Student: A tryptophan sits on a loop at the binding site of this target, a matrixin family metalloprotease from Bacteroidota.

The target sequence is MSALVLCCLVAFSCQQPTHPNRVVVIQPLGDFPSTQVATLLRELKKTHPHIITRTAIPFPASSWYAPGNRYRADSLIKYLNRLGNADTVIIGLTNKDISVTKDTIKDWGVMGFGYSPGNGCVVSSFRLTRGSQQDQFYKVAIHELGHTQGLPHCSVKTCFMRDAEGGNPLDEETDFCTDCKSFLTSKGWQLK

The starting minibinder is QDDDLYHFLFQNPDFPGDPIAKLIIALDRYRRLKKQGDPDAEEARDDAVSKIENGKFTDEQRKEAEKLVKKKGLSELADYI

Co-folded model of the target and the binder:
């Protein structure tokens, strides 16, 4: 009697998968080009085979920051987070400039911003380097998706989770480092 | 812990020459490397001290720098302000 009940409980616990893949939802904002959505989708499918796209939606009116003449990234991710749930991560795409409050600086421009952990992030192509914008956009996107899983910044200079430290190191980044790969694989990411 | 929100801070083109923005970047780098036990933490500390000593702060910016080092758990740097 007792051995059979114990085996059932142990089997239940041991058969829980590592963290299930959340569905990544690509959410274009405003007039973000559909060709760039298709390109990002193709790249992200390599790690997220169940990724989907939605049709573009307007920016929420509350995200406009007139003094900075740009959109508030923290407002955007709050809005996008409400569109997601425990089973989805929403990544907003924009070609408009975005900013956050950082410490005492009200209006600091960013290339991407996301909860860590959470269900919402946003990435912007506005400040990316002309000529390498497509490659850099992918790197910002996968960086912010990493944050949504709870992955912090990494000190490995070639890692996608590298802290920009006020710069743009994207062209130096080539892959996730070993430790970041292990973490993301435990979250169900398909990494080589 | 103050790491609940991660973001992709980029270049200082919004604030070229703003000593408070430069200090924020240096303090966050030092705090992260110190927490990680990274061998570069001492160089990051020296960089943060340099941003304080060479920052040419106004009186108001000096008060702001004092609040920043305390908030970030780096009060040992306040003596350089």
């Amino acid at each position: 009697m007792s051995a059979l009940v114990l085996c059932c409980l142990v089997a239940f616990s041991c058969q829980q998968p590592t963290h299930p893949n959340r569905v990544v939802v690509i959410q274009p904002l405003g007039d973000f080009p559909s060709t760039q959505v298709a390109t990002l989708l193709r790249e992200l499918k390599k790690t997220h085979p169940h990724i989907i796209t939605r049709t573009a939606i307007p920016f929420p009116a509350s995200s406009w920051y007139a003094p900075g003449n740009r959109y508030r990234a923290d407002s955007l991710i709050k809005y996008l987070n409400r569109l997601g749930n425990a089973d989805t991560v929403i990544i907003g795409l924009t070609n408009k400039d975005i900013s956050v409050t950082k410490d005492t600086i009200k209006d600091w421009g960013v290339m991407g911003f996301g909860y860590s952990p959470g269900n919402g992030c946003v990435v912007s192509s506005f400040r990316l380097t002309r000529g390498s914008q497509q490659d850099q956009f992918y790197k910002v996107a996968i960086h912010e998706l990493g944050h949504t899983q709870g992955l912090p910044h990494c000190s490995v200079k070639t890692c996608f989770m590298r802290d920009a430290e006020g710069g743009n190191p994207l062209d130096e980044e080539t892959d996730f480092c070993t430790d970041c790969k292990s973490f993301l694989t435990s979250k169900g990411w398909q990494l080589k | 812990q103050d790491d609940d929100l991660y973001h992709f801070l980029f270049q200082n083109p919004d604030f070229p020459g703003d000593p408070i923005a430069k200090l924020i970047i240096a303090l966050d780098r030092y705090r992260r490397l110190k927490k990680q036990g990274d061998p570069d933490a001492e160089e990051a500390r020296d960089d943060a001290v340099s941003k304080i000593e060479n920052g040419k702060f106004t009186d108001e910016q000096r008060k702001e720098a004092e609040k920043l080092v305390k908030k970030k758990g780096l009060s040992e740097l306040a003596d350089y302000i």

How do they meet?

Tutor: Binder Phe15, Ala21, Ile24 and Ile25 gather around that tryptophan, Trp108, with salt bridges nearby. All structures and effects here come from computational prediction, not measurement. Each trial is compared with the parent sequence, the best design so far.

Student: What comes of arginine in place of binder Phe10, asparagine in place of Arg32, tyrosine in place of Gln36 and methionine in place of Lys72?

Tutor: Predicted affinity is far lower, so the parent stays. In the parent, Phe10 rests against target Val110, Met111 and Arg127, while Arg32 and Lys72 pair with target carboxylates. Losing these may matter, but the variant cannot be placed reliably.

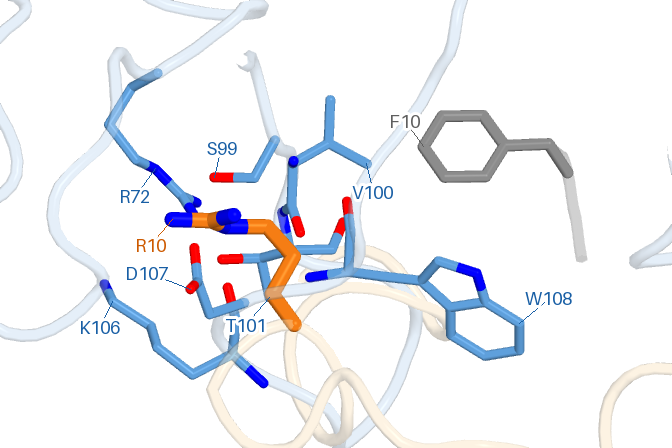
Arginine (orange) in place of Phe10 (gray), overlaid on the parent's pose, with target Val100, Asp107 and Trp108 in blue. The close-ups each come from a single predicted structure, whose polar contacts are dashed; the text goes by what most predictions agree on, which may be fewer bonds.

Student: And glycine in place of Gln11, leucine in place of Asn12 and aspartate in place of Gly17?

Tutor: This is expected to be a stronger binder and becomes the parent sequence. Position 12 loses its backbone hydrogen bond to target Gly166, while positions 11 and 17 make little or no contact. Binder Pro13 now meets target Trp108, so the benefit may be indirect.

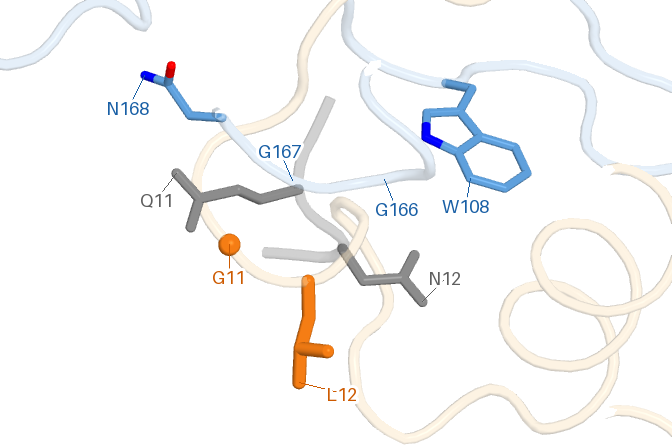
Glycine in place of Gln11 and leucine in place of Asn12, with target Trp108, Gly166 and Gly167.

Student: What about histidine in place of Asp4, asparagine in place of Phe10, glutamate in place of Pro13 and histidine in place of Asp38?

Tutor: Predicted affinity is higher, and all four carry forward. Phe10 has no stable contact in the parent, whereas Asn10 hydrogen bonds with target Trp108, Gly109, Arg127 and Gly167. His4 adds a backbone bond to target Ser116. These may outweigh losing Pro13's packing, though no substitution is isolated.

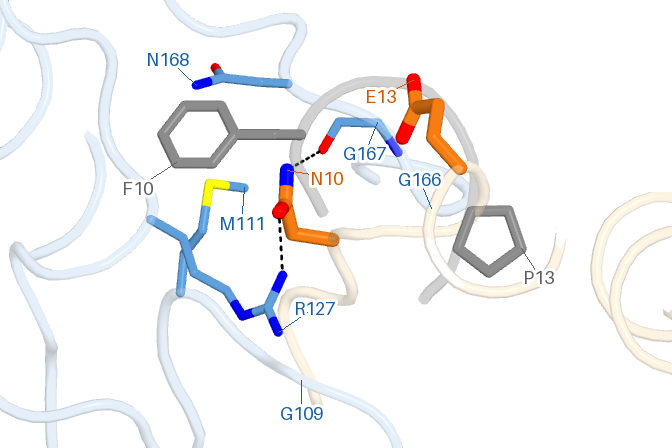
Asparagine in place of Phe10 and glutamate in place of Pro13, overlaid in the new pose, with target Gly109, Arg127 and Gly167.

Student: Leucine in place of Gln36, phenylalanine in place of Leu68 and glutamate in place of Lys72?

Tutor: A much weaker binder is expected, and the parent stays. The variant's placement is uncertain. In the parent, Gln36 hydrogen bonds to target Ser155, and Leu68 and Lys72 meet target Asp103, which glutamate could repel.

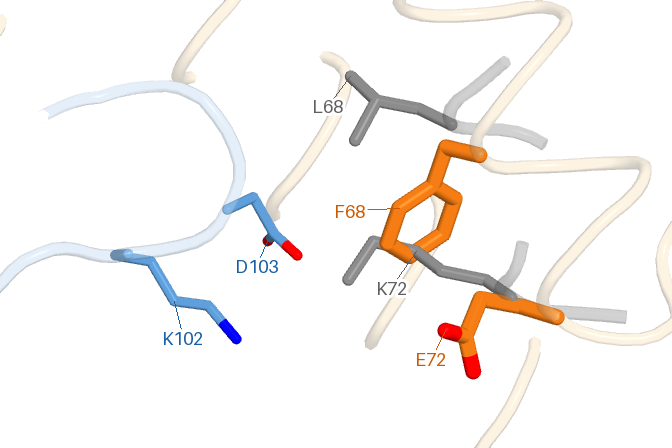
Glutamate in place of Lys72 and phenylalanine in place of Leu68, overlaid on the parent's pose, with target Lys102 and Asp103.

Student: How about serine in place of His7, glycine in place of Leu9, phenylalanine in place of Asn10 and asparagine in place of Leu12?

Tutor: Predicted affinity is lower, so none is kept. Ser7 loses contact with target Val100, positions 9 and 12 leave target Trp108, and Phe10 lacks asparagine's hydrogen bond to target Arg127. Their effects cannot be separated here.

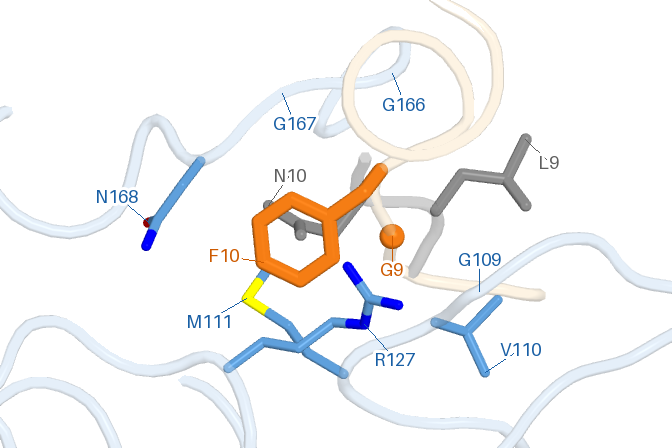
Phenylalanine in place of Asn10 and glycine in place of Leu9, with target Met111, Arg127 and Gly167.

Student: Lysine in place of Leu5, methionine in place of Ile24 and histidine in place of Gln36?

Tutor: The set is dropped, with far lower predicted affinity. Leu5 lies against target Phe113 and Tyr115, but Lys5 moves to Ser116 and His147, and the binder loses backbone bonds to Gly114 and Ser116. A charge may suit that aromatic patch poorly. The other substitutions give up target Trp108 and Ser155.

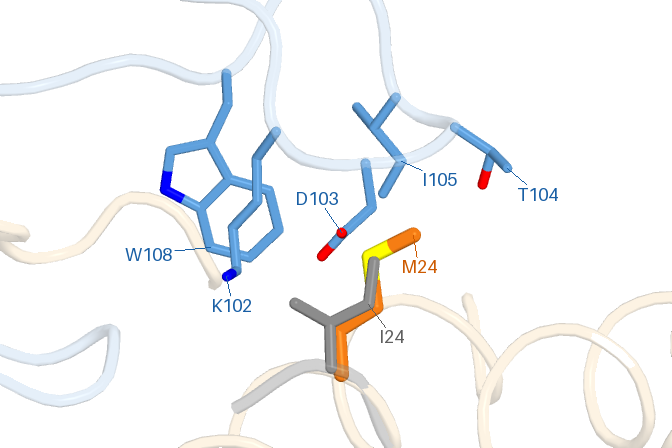
Methionine in place of Ile24, with target Lys102, Ile105 and Trp108.

Student: What follows from tyrosine in place of Leu5, leucine in place of Ala21 and asparagine in place of Arg32?

Tutor: This is expected to be a far weaker binder and is set aside. No dependable pose emerges. Leucine might crowd target Trp108 where alanine fits, and asparagine cannot reproduce Arg32's salt bridges to target Asp163 and Glu165.

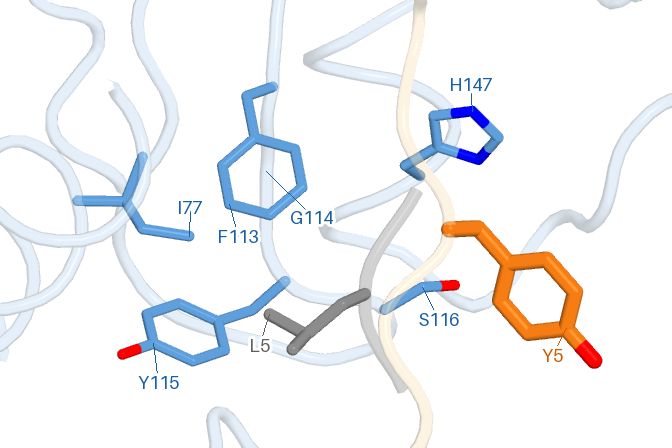
Tyrosine in place of Leu5, overlaid on the parent's pose, with target Phe113 and Tyr115.

Student: And tyrosine in place of Leu12 alone?

Tutor: Predicted affinity is lower, so leucine stays. Leu12 nestles against target Trp108 and makes a backbone bond with Gly166, whereas tyrosine only grazes Gly166. The binder shifts and Leu5 leaves its aromatic patch, suggesting that the larger ring fits poorly.

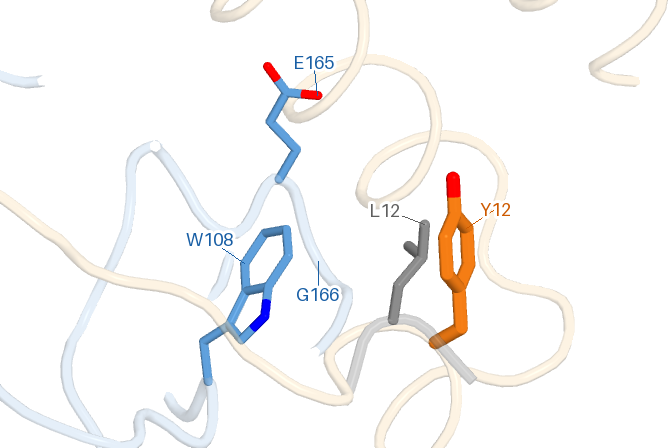
Tyrosine in place of Leu12, with target Trp108, Glu165 and Gly166.

Student: Aspartate in place of Leu9, glutamine in place of Ile24 and glutamate in place of Asp28?

Tutor: Much lower predicted affinity leaves the parent unchanged. Leu9 and Ile24 both lean on target Lys102 and Trp108, and Asp28 pairs with Lys102. Polar replacements may spoil that packing, but the new contacts are too uncertain to read.

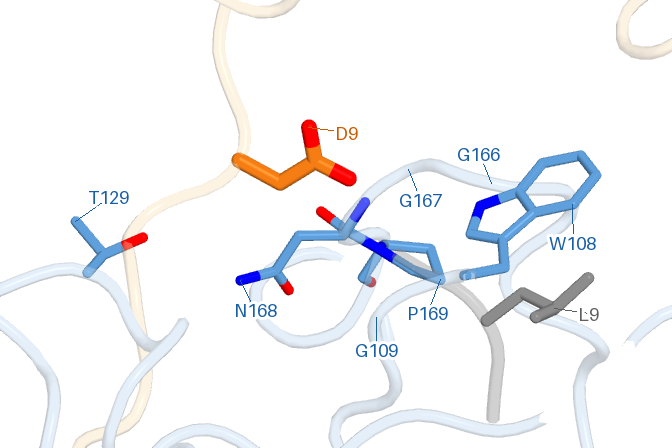
Aspartate in place of Leu9, overlaid on the parent's pose, with target Trp108 and Gly166.

Student: What does glycine in place of Leu9 do by itself?

Tutor: It is expected to give a stronger binder, and it is kept. Position 9 gives up its packing and switches its backbone bond from target Gly166 to Gly167, while binder His7 gains target Val110 and Phe8 gains target Pro169. Glycine's flexibility may let the strand settle. The earlier loss in a trial containing it therefore probably involves the accompanying substitutions.

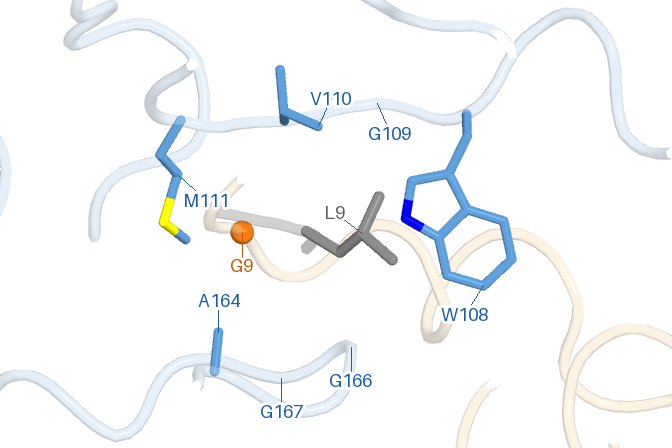
Glycine in place of Leu9, with target Trp108, Gly166 and Gly167.

Student: Methionine in place of Leu5, isoleucine in place of Tyr6 and methionine in place of Phe8?

Tutor: Predicted affinity is lower, and the parent stands. The strand keeps its backbone bonds, but position 6 loses target Pro152, and position 8 loses packing against target Met111, Ala164 and Pro169. The aromatic rings probably fill these spaces better.

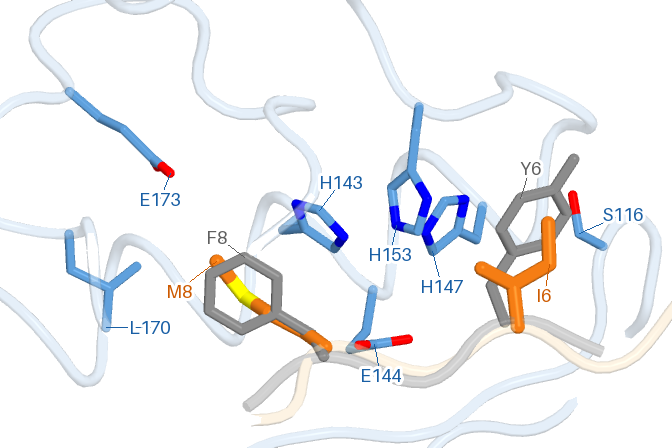
Methionine in place of Phe8 and isoleucine in place of Tyr6, with target His143, Glu144 and His147.

Student: What about phenylalanine in place of Tyr6, isoleucine in place of Phe8, valine in place of Ile24 and arginine in place of Glu64?

Tutor: A far weaker binder is predicted, so none carries forward. Phe6 loses target Pro152, Val24 loses target Ile105, and Ile8 no longer reaches target Val140, Ala164, Pro169 or Leu170. Arg64 still bonds to target Thr104, so reduced packing seems the likelier cause.

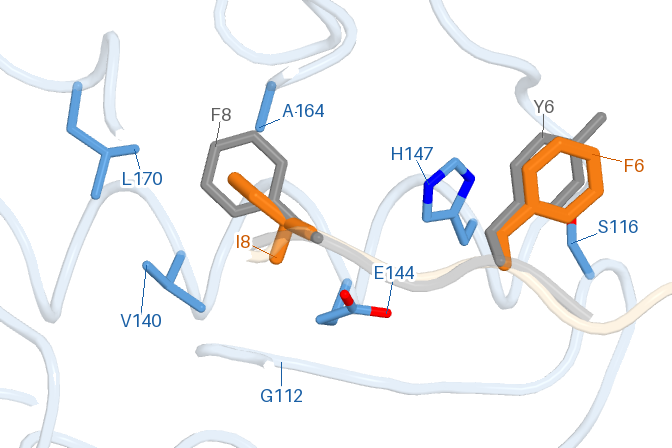
Isoleucine in place of Phe8 and phenylalanine in place of Tyr6, with target Val140, His147 and Leu170.

Student: Leucine in place of Gly9, serine in place of Gly11 and glutamine in place of Asp28?

Tutor: Predicted affinity is much lower, and the parent is retained. The pose changes: Leu9 enters the pocket Phe8 normally fills, and Leu5 takes over His4's bond to target Ser116, suggesting that the strand slips by one residue. Gln28 also trades a salt bridge with target Lys102 for hydrogen bonds.

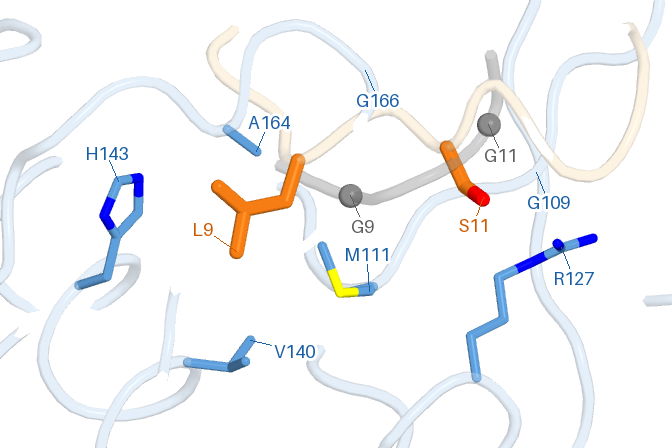
Leucine in place of Gly9 and serine in place of Gly11, with target Gly109, Met111 and His143.

Student: And tyrosine in place of Leu12, asparagine in place of Glu13 and isoleucine in place of Gln36?

Tutor: Expected to be a much weaker binder, this variant is dropped. Tyr12 again lacks contact with target Trp108, and Ile36 loses the hydrogen bond to target Ser155. Both may contribute, while position 13 remains peripheral.

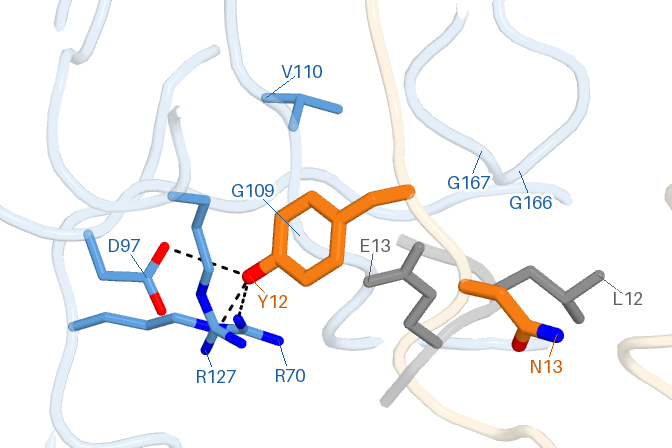
Tyrosine in place of Leu12 and asparagine in place of Glu13, overlaid in the new pose, with target Arg127 and Gly166.

Student: What comes of glutamate in place of His7, tyrosine in place of Phe15 and glutamate in place of Lys67?

Tutor: Predicted affinity is higher, and all three are kept. Glu7 preserves histidine's packing and turns a hydrogen bond with target Lys102 into a salt bridge. Tyr15 stays against target Ile105 and Trp108 and adds a hydrogen bond to Asp107's backbone. Either could explain the gain, while position 67 makes no lasting contact.

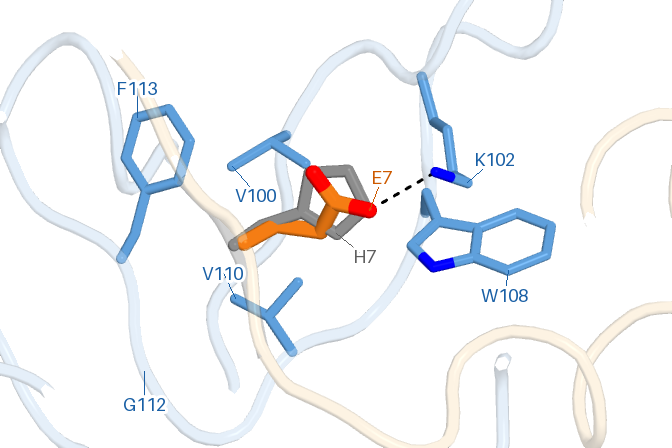
Glutamate in place of His7, with target Val100, Lys102, Val110 and Phe113.

Student: Which design is best overall?

Tutor: That last variant, with far higher predicted affinity than the start and a confidently modelled interface.

Its sequence is QDDHLYEFGNGLEDYPDDPIAKLIIALDRYRRLKKQGHPDAEEARDDAVSKIENGKFTDEQRKEAEELVKKKGLSELADYI

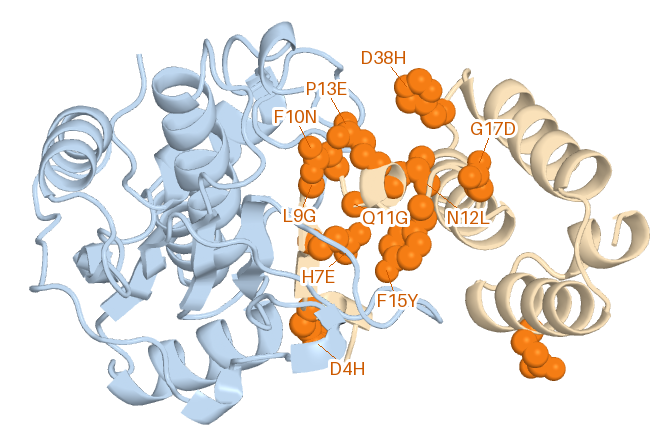
The final complex, with the target pale blue, the binder pale orange and side chains that differ from the start as orange spheres.

Student: So what does this target want from a binder?

Tutor: The predictions favor a strand whose backbone pairs with target Met111, Gly112, Gly114 and Ser116. Along it, hydrophobic Leu5 covers target Phe113 and Tyr115, aromatic Tyr6 and Phe8 fill spaces beside target His147 and His143, and acidic Glu7 meets target Lys102. In the binder's following loop, they favor glycine at 9, a hydrogen-bonding asparagine at 10 and leucine at 12.

They also favor nonpolar packing around target Ile105 and Trp108, supplied by binder Tyr15, Ala21, Ile24 and Ile25. The best design keeps complementary charges too: binder Asp14 with target Arg70 and Arg127, Asp28 with target Lys102, Arg32 with target Asp163 and Glu165, and Lys72 with target Asp103.

Single substitutions argue against leucine at binder position 9 and tyrosine at 12. The predictions also disfavor a charge at 5, nonaromatic residues at 6 and 8, and replacing Ile24, Asp28, Arg32, Gln36 or Lys72, though that evidence comes only from combined substitutions.